Interviewer: The target is a SWIM-type domain-containing protein from unclassified Caldilineaceae.

Target sequence, possibly a single domain: MYSAESRIIKARQYFEERDERIRVELLRCTFEGEHSSHVIEYENHVWKCDCEEFLRTFVCAHVMAIEKTLGAGVSPAVKPEAVT

Starting minibinder: NSEEELRILKEVDEEADRRMREKNGPILEEHRKELKEEMRRVEEETAGDPEEARRREREVRRRILEKYFERYQEVAQEVYREMFEELERRLNQ

Predicted structure:
Amino acid sequence: MYSAESRIIKARQYFEERDERIRVELLRCTFEGEHSSHVIEYENHVWKCDCEEFLRTFVCAHVMAIEKTLGAGVSPAVKPEAVT
Amino acid sequence: NSEEELRILKEVDEEADRRMREKNGPILEEHRKELKEEMRRVEEETAGDPEEARRREREVRRRILEKYFERYQEVAQEVYREMFEELERRLNQ
């Protein structure tokens, strides 16, 4: 039987290794912006946000903030076909 | 030549943004109109229940985004494919 302390130590180890261990397959969340909330989704390396800046340009601060939080676990939001 | 390359990158990016805004404008107008109507119904149907109103709002926003998203995505793919090709052409001259 594992102790609570053992789980905490293992969790710290996994957090430090997150770039190698965690890959996000599907994310659905709400982002509370300054004036309104926005729905955000990530699936199959594609970001969606219902904010107008994202819908116009496919980048926005909301998605960038989540990207920064999740690191290597997600693919960055990039303009389609602009990567080389 | 790196100064010239940076200028080209900026110019192509600015053109891509311009084309995106122009092509997505009508789609965004349809999207806004439909969202506004659905949100009006949510407000009417959930008067006095703020928790339910918020839940319904999230559901409506997600559903309507899903309805329109492919059209936004198709525009983006078209524009940025064209602009990537233009960038390659200008940088290889």

Designer: All structures and binding changes here are computed predictions, not laboratory measurements.

Interviewer: The first trial is Y80D, in the binder's second helix, where the tyrosine rests against target K79. What happens?

Designer: Computed binding goes up sharply, and this becomes the running best. D80 touches target E81 and A82 and hydrogen-bonds to the A82 backbone. Binder Q77 now meets target P80 and E81, while binder R62 trades contact with target E41 for a hydrogen bond to the C29 backbone. A short polar side chain probably fits this target loop better than a bulky ring.

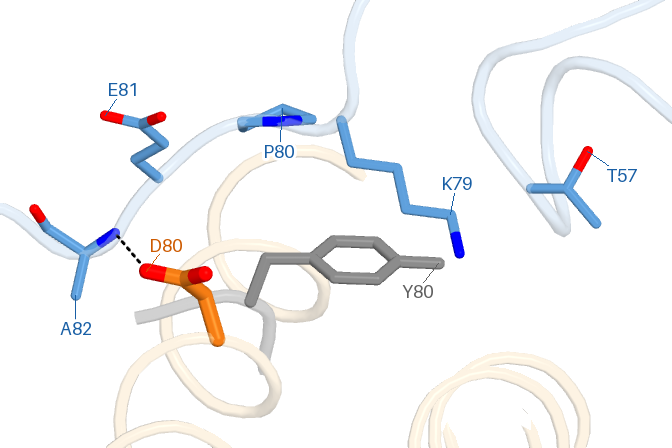
Y80D beside target K79, E81 and A82, with the old side chain gray, the new one orange and target residues blue. Dashes in these pictures mark polar contacts in a single prediction; the text follows the consensus of the predictions, so the two can differ.

Interviewer: Binder F69, on the same helix, sits against target K48, F54, L55 and F58. What does F69L do?

Designer: The variant is expected to be a much weaker binder, and it has no reliable placement on the target. Leucine is still hydrophobic, so the patch seems to need the size or flat shape of the ring as well.

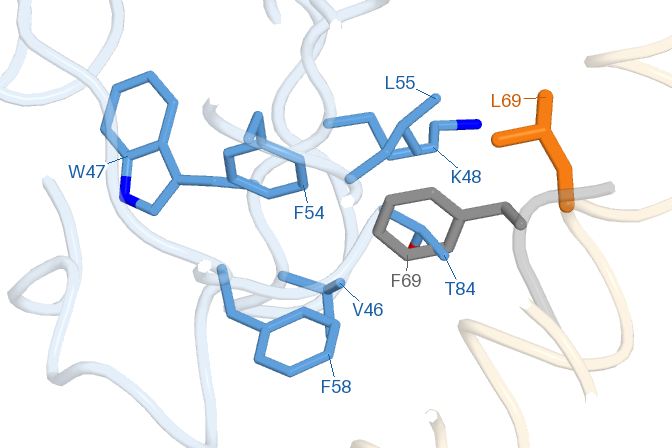
F69L among target K48, F54, L55 and F58.

Interviewer: What about R32Y+R61A? Binder R32 forms a salt bridge with target E52, near the like-charged R56. Binder R61 forms one with target D50 and touches V39.

Designer: Computed binding drops steeply, leaving no trustworthy arrangement to inspect. Removing two positive partners of acidic target residues is a plausible cause, but neither substitution can be blamed individually.

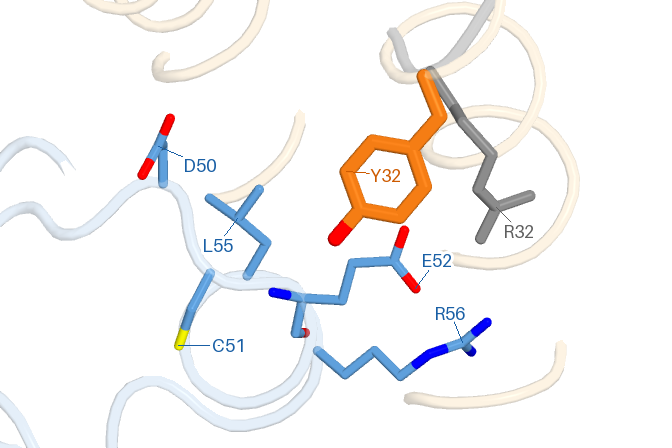
R32Y near target E52 and R56, with the variant laid onto the earlier design's pose.

Interviewer: In the binder's first helix, M20 touches target T57. How does M20W fare?

Designer: Computed binding goes down. W20 still touches T57, but binder L28 loses contact with target E52, and binder F69 with target L55. The larger ring may nudge the helices out of position, outweighing any relief as binder R32 moves away from the like-charged target R56.

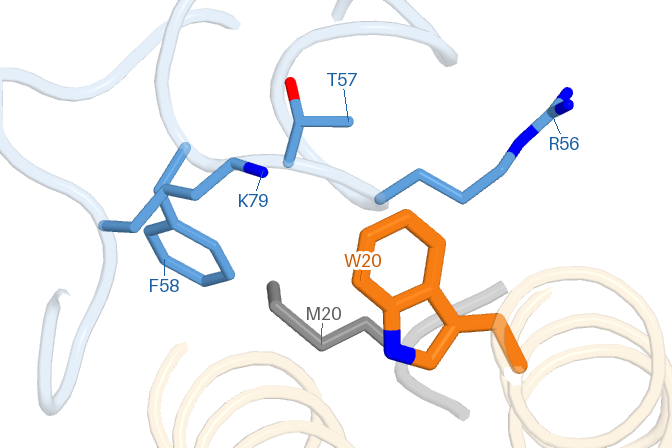
M20W beside target R56, T57 and F58.

Interviewer: And Q73K, where the binder's glutamine lies against target F58?

Designer: A far weaker binder is expected. The complex is too uncertain to show new contacts, though a positive charge may be poorly tolerated beside that aromatic ring.

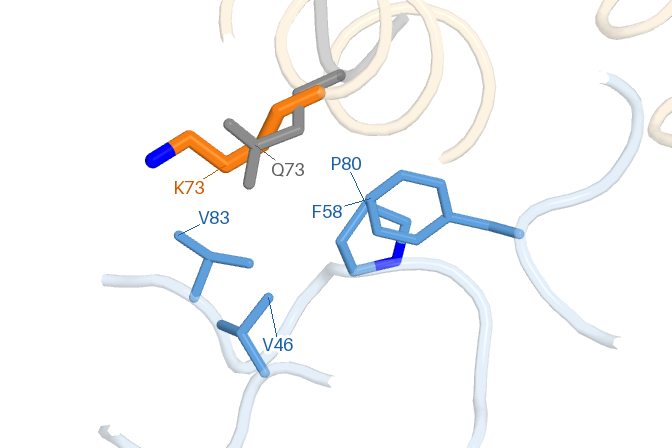
Q73K near target F58 and P80.

Interviewer: F69K replaces the binder ring that meets target K48, F54, L55 and F58. What is the result?

Designer: Computed binding falls a long way, with no dependable bound structure. Lysine gives up the aromatic surface and would put a charge among hydrophobic residues and near the positive K48, all of which is probably costly.

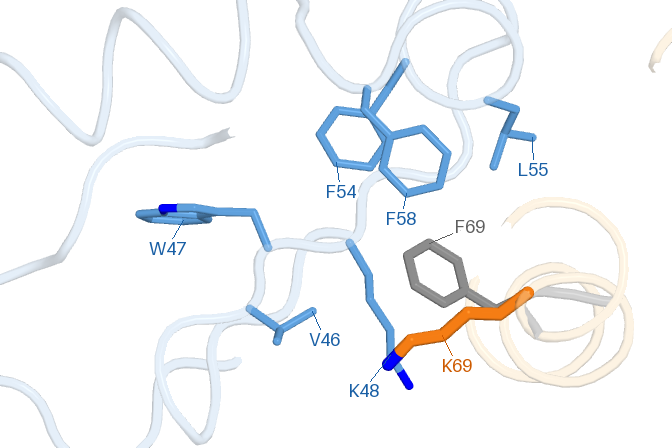
F69K overlaid on the earlier design's pose, with target K48, F54, L55 and F58.

Interviewer: One helical turn along, binder Y72 leans on target L55 and F58. What follows from Y72F?

Designer: This is expected to be a stronger binder, so Y72F joins Y80D in the running best. F72 keeps both contacts. Binder H31 now reaches target L55, and binder R61 packs against target D50 and hydrogen-bonds to the S37 backbone. Meanwhile, binder F69 and Q73 lose touch with target L55 and F58, respectively. Dropping the hydroxyl likely suits a nonpolar surface and lets the helices settle differently.

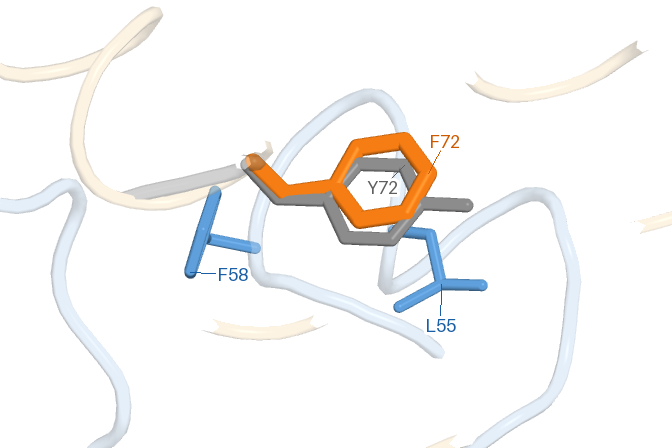
Y72F against target L55 and F58.

Interviewer: Binder V60, in the second helix, has no lasting contact with the target. Does V60A matter?

Designer: Computed binding is essentially unchanged, and the running best keeps valine. Alanine makes no lasting contact either, which probably explains the indifference.

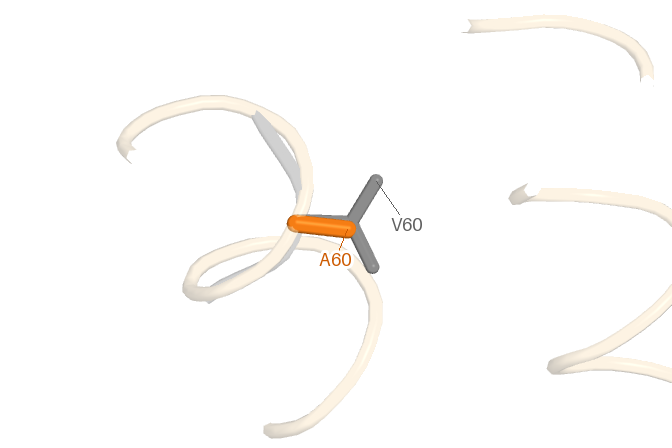
V60A, with no target residue close enough to be drawn.

Interviewer: Binder D80 touches target E81 and A82 and hydrogen-bonds to the A82 backbone. What does D80W bring?

Designer: It brings a large fall in computed binding. W80 lies against target K79, P80 and E81, but the hydrogen bond is gone, and binder Q73 and Q77 lose contacts with that loop. A salt bridge between binder D13 and target K79 does not compensate. As with the original tyrosine, a big ring seems to suit the loop less than aspartate does.

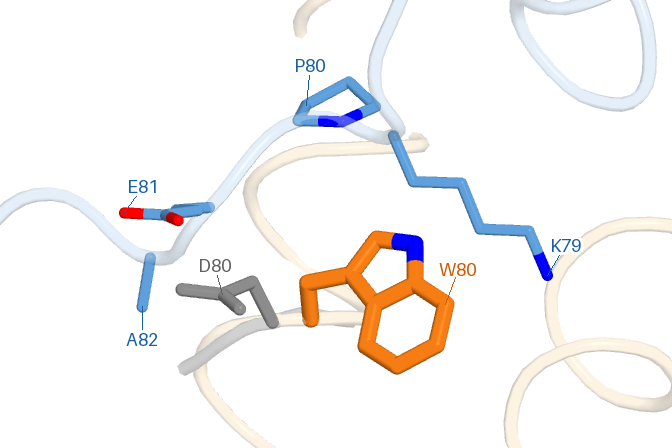
D80W beside target K79, P80, E81 and A82.

Interviewer: How about M39L+D80W? Binder M39, in the first helix, makes no consistent target contact, while D80 holds target E81 and A82.

Designer: The pair is expected to bind much more weakly. Neither new residue keeps a contact with the target, and binder Q73, A76 and Q77 all lose target P80. Since D80W alone causes a large drop, it is the likely culprit.

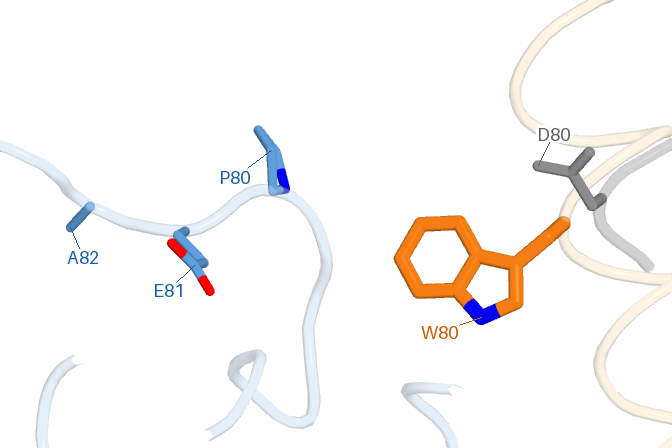
D80W near target P80, E81 and A82.

Interviewer: Binder E57, in the second helix, only grazes target S37. What happens with E57Q?

Designer: Computed binding stays about level, so the substitution is not kept. Q57 has no regular target partner, suggesting that the negative charge here contributes little.

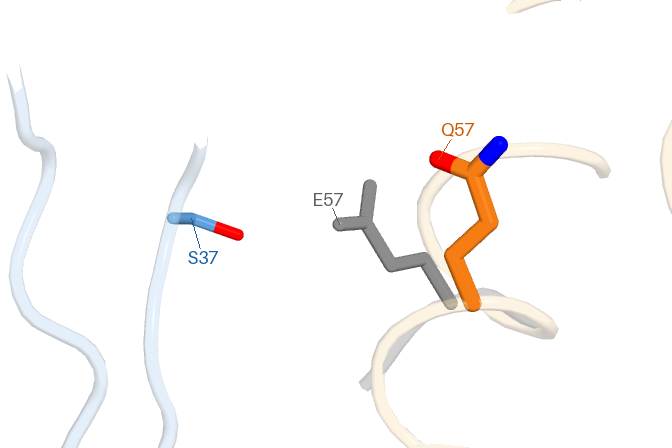
E57Q near target S37.

Interviewer: In L65R+F72V, binder L65 starts against target K48, C49 and D50, and binder F72 against target L55 and F58. What is predicted?

Designer: Computed binding goes down heavily, and no credible docking emerges. Arginine would bring a long, charged chain into a packed spot, while valine would cover less hydrophobic surface than the ring. Either or both could be responsible.

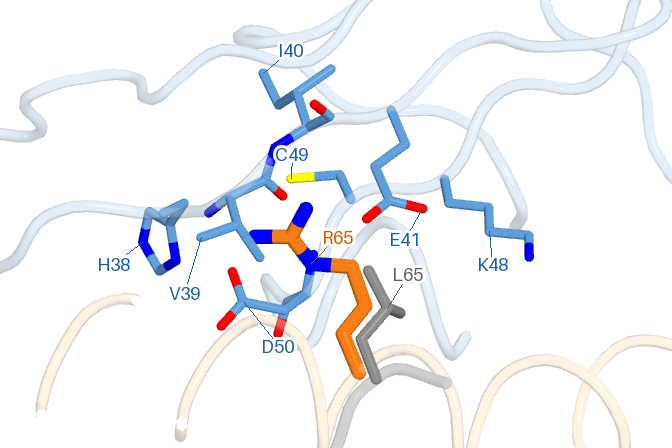
L65R superimposed on the earlier design's pose, with target K48, C49 and D50.

Interviewer: And E57P+L65H? Binder E57 brushes target S37, and binder L65 rests on target K48, C49 and D50.

Designer: That design is expected to be a much weaker binder. It sits differently on the target: H65 meets target F54, L55 and F58 and hydrogen-bonds to the L55 backbone, while P57 has no stable contact. Proline may disturb the helix, and histidine may be too polar for leucine's site, but their effects cannot be separated.

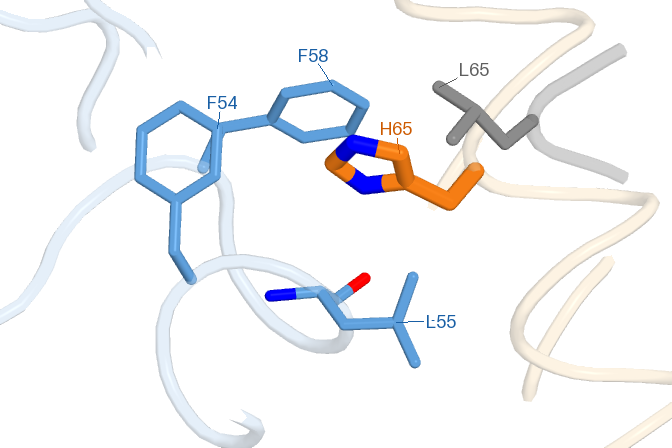
L65H with target F54, L55 and F58, the old binder laid onto the new pose.

Interviewer: R21Y+M39L alters the binder's first helix. R21 lies against the like-charged target R56, and M39 has no regular target partner. How does it turn out?

Designer: Computed binding goes up, and both substitutions enter the running best. Y21 packs against target R56 and shares a backbone hydrogen bond with it. Binder N24 gains packing and a hydrogen bond with R56 too, and binder Q73 regains target F58. Replacing charge repulsion with a ring that can lie along arginine is the likeliest explanation. L39 still has no steady contact, but without R21Y alone, the credit belongs to the pair.

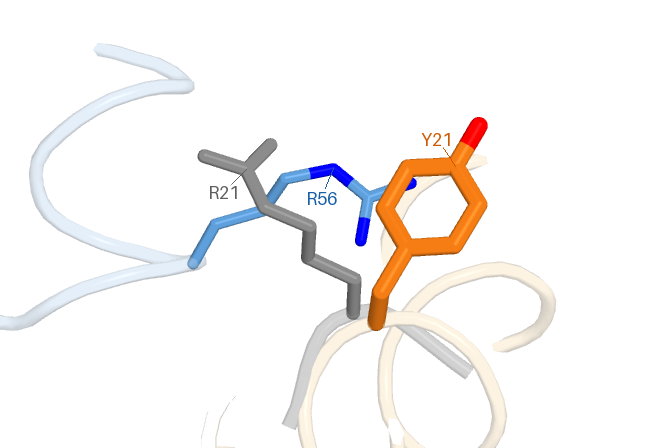
R21Y beside target R56.

Interviewer: Binder F69 now contacts target K48, F54 and F58. What is the effect of F69R?

Designer: Expected binding is far weaker, and the binder's position becomes uncertain. Arginine is large and has a flat end, but it is charged. Taken with leucine and lysine, this suggests that the site favors a nonpolar aromatic ring.

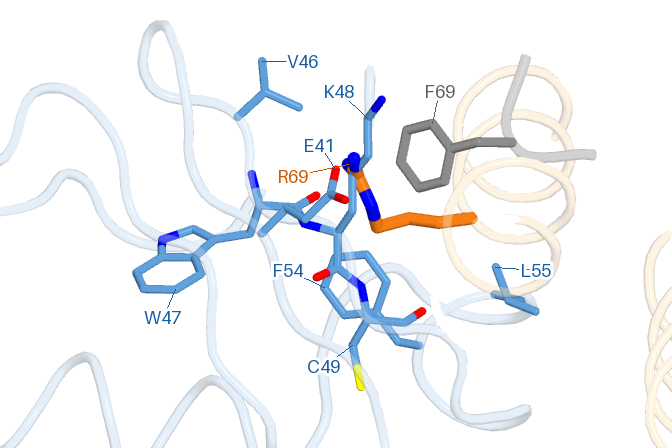
F69R placed on the earlier design's pose, near target K48, F54 and L55.

Interviewer: What about F72W, where the binder's phenylalanine covers target L55 and F58?

Designer: Computed binding goes down sharply, so F72 stays. No contacts can be read with confidence. Since phenylalanine also outperforms tyrosine, the site may have little tolerance for extra bulk or a polar group on the ring.

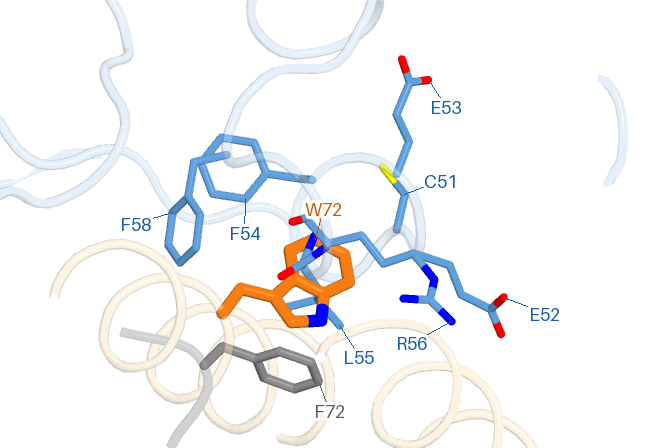
F72W laid onto the earlier design's pose, near target L55 and F58.

Interviewer: Which design is best overall?

Designer: The one carrying R21Y+M39L+Y72F+Y80D. It is expected to be a much stronger binder than the start, and its interface is predicted with confidence.

Final sequence: NSEEELRILKEVDEEADRRMYEKNGPILEEHRKELKEELRRVEEETAGDPEEARRREREVRRRILEKYFERFQEVAQEVDREMFEELERRLNQ

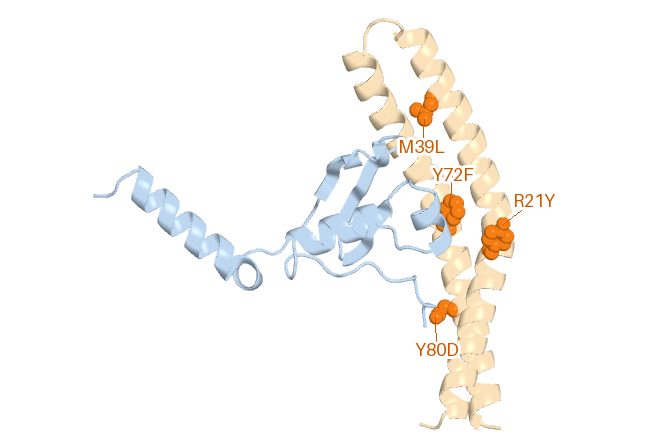
The whole final complex, with the target pale blue, the binder pale orange and side chains that differ from the start as orange spheres.

Interviewer: What does this target want from a binder?

Designer: The predictions favor a hydrophobic center, with phenylalanines at binder positions 69 and 72 covering target F54, L55 and F58, and binder L65 against target C49 and D50. Beside it, binder R32 and R61 form salt bridges with target E52 and D50, though the evidence for these arginines and for L65 comes from paired substitutions. At binder position 80, the predictions prefer a small aspartate that hydrogen-bonds to the target A82 backbone. Near target R56, they appear to favor uncharged partners such as binder Y21 and N24.

On the binder, they disfavor leucine at 69, positive charge at 69 or 73, tryptophan at 20 or 72, and large rings at 80. Mild changes at 57 and 60, which have little or no target contact, make little predicted difference.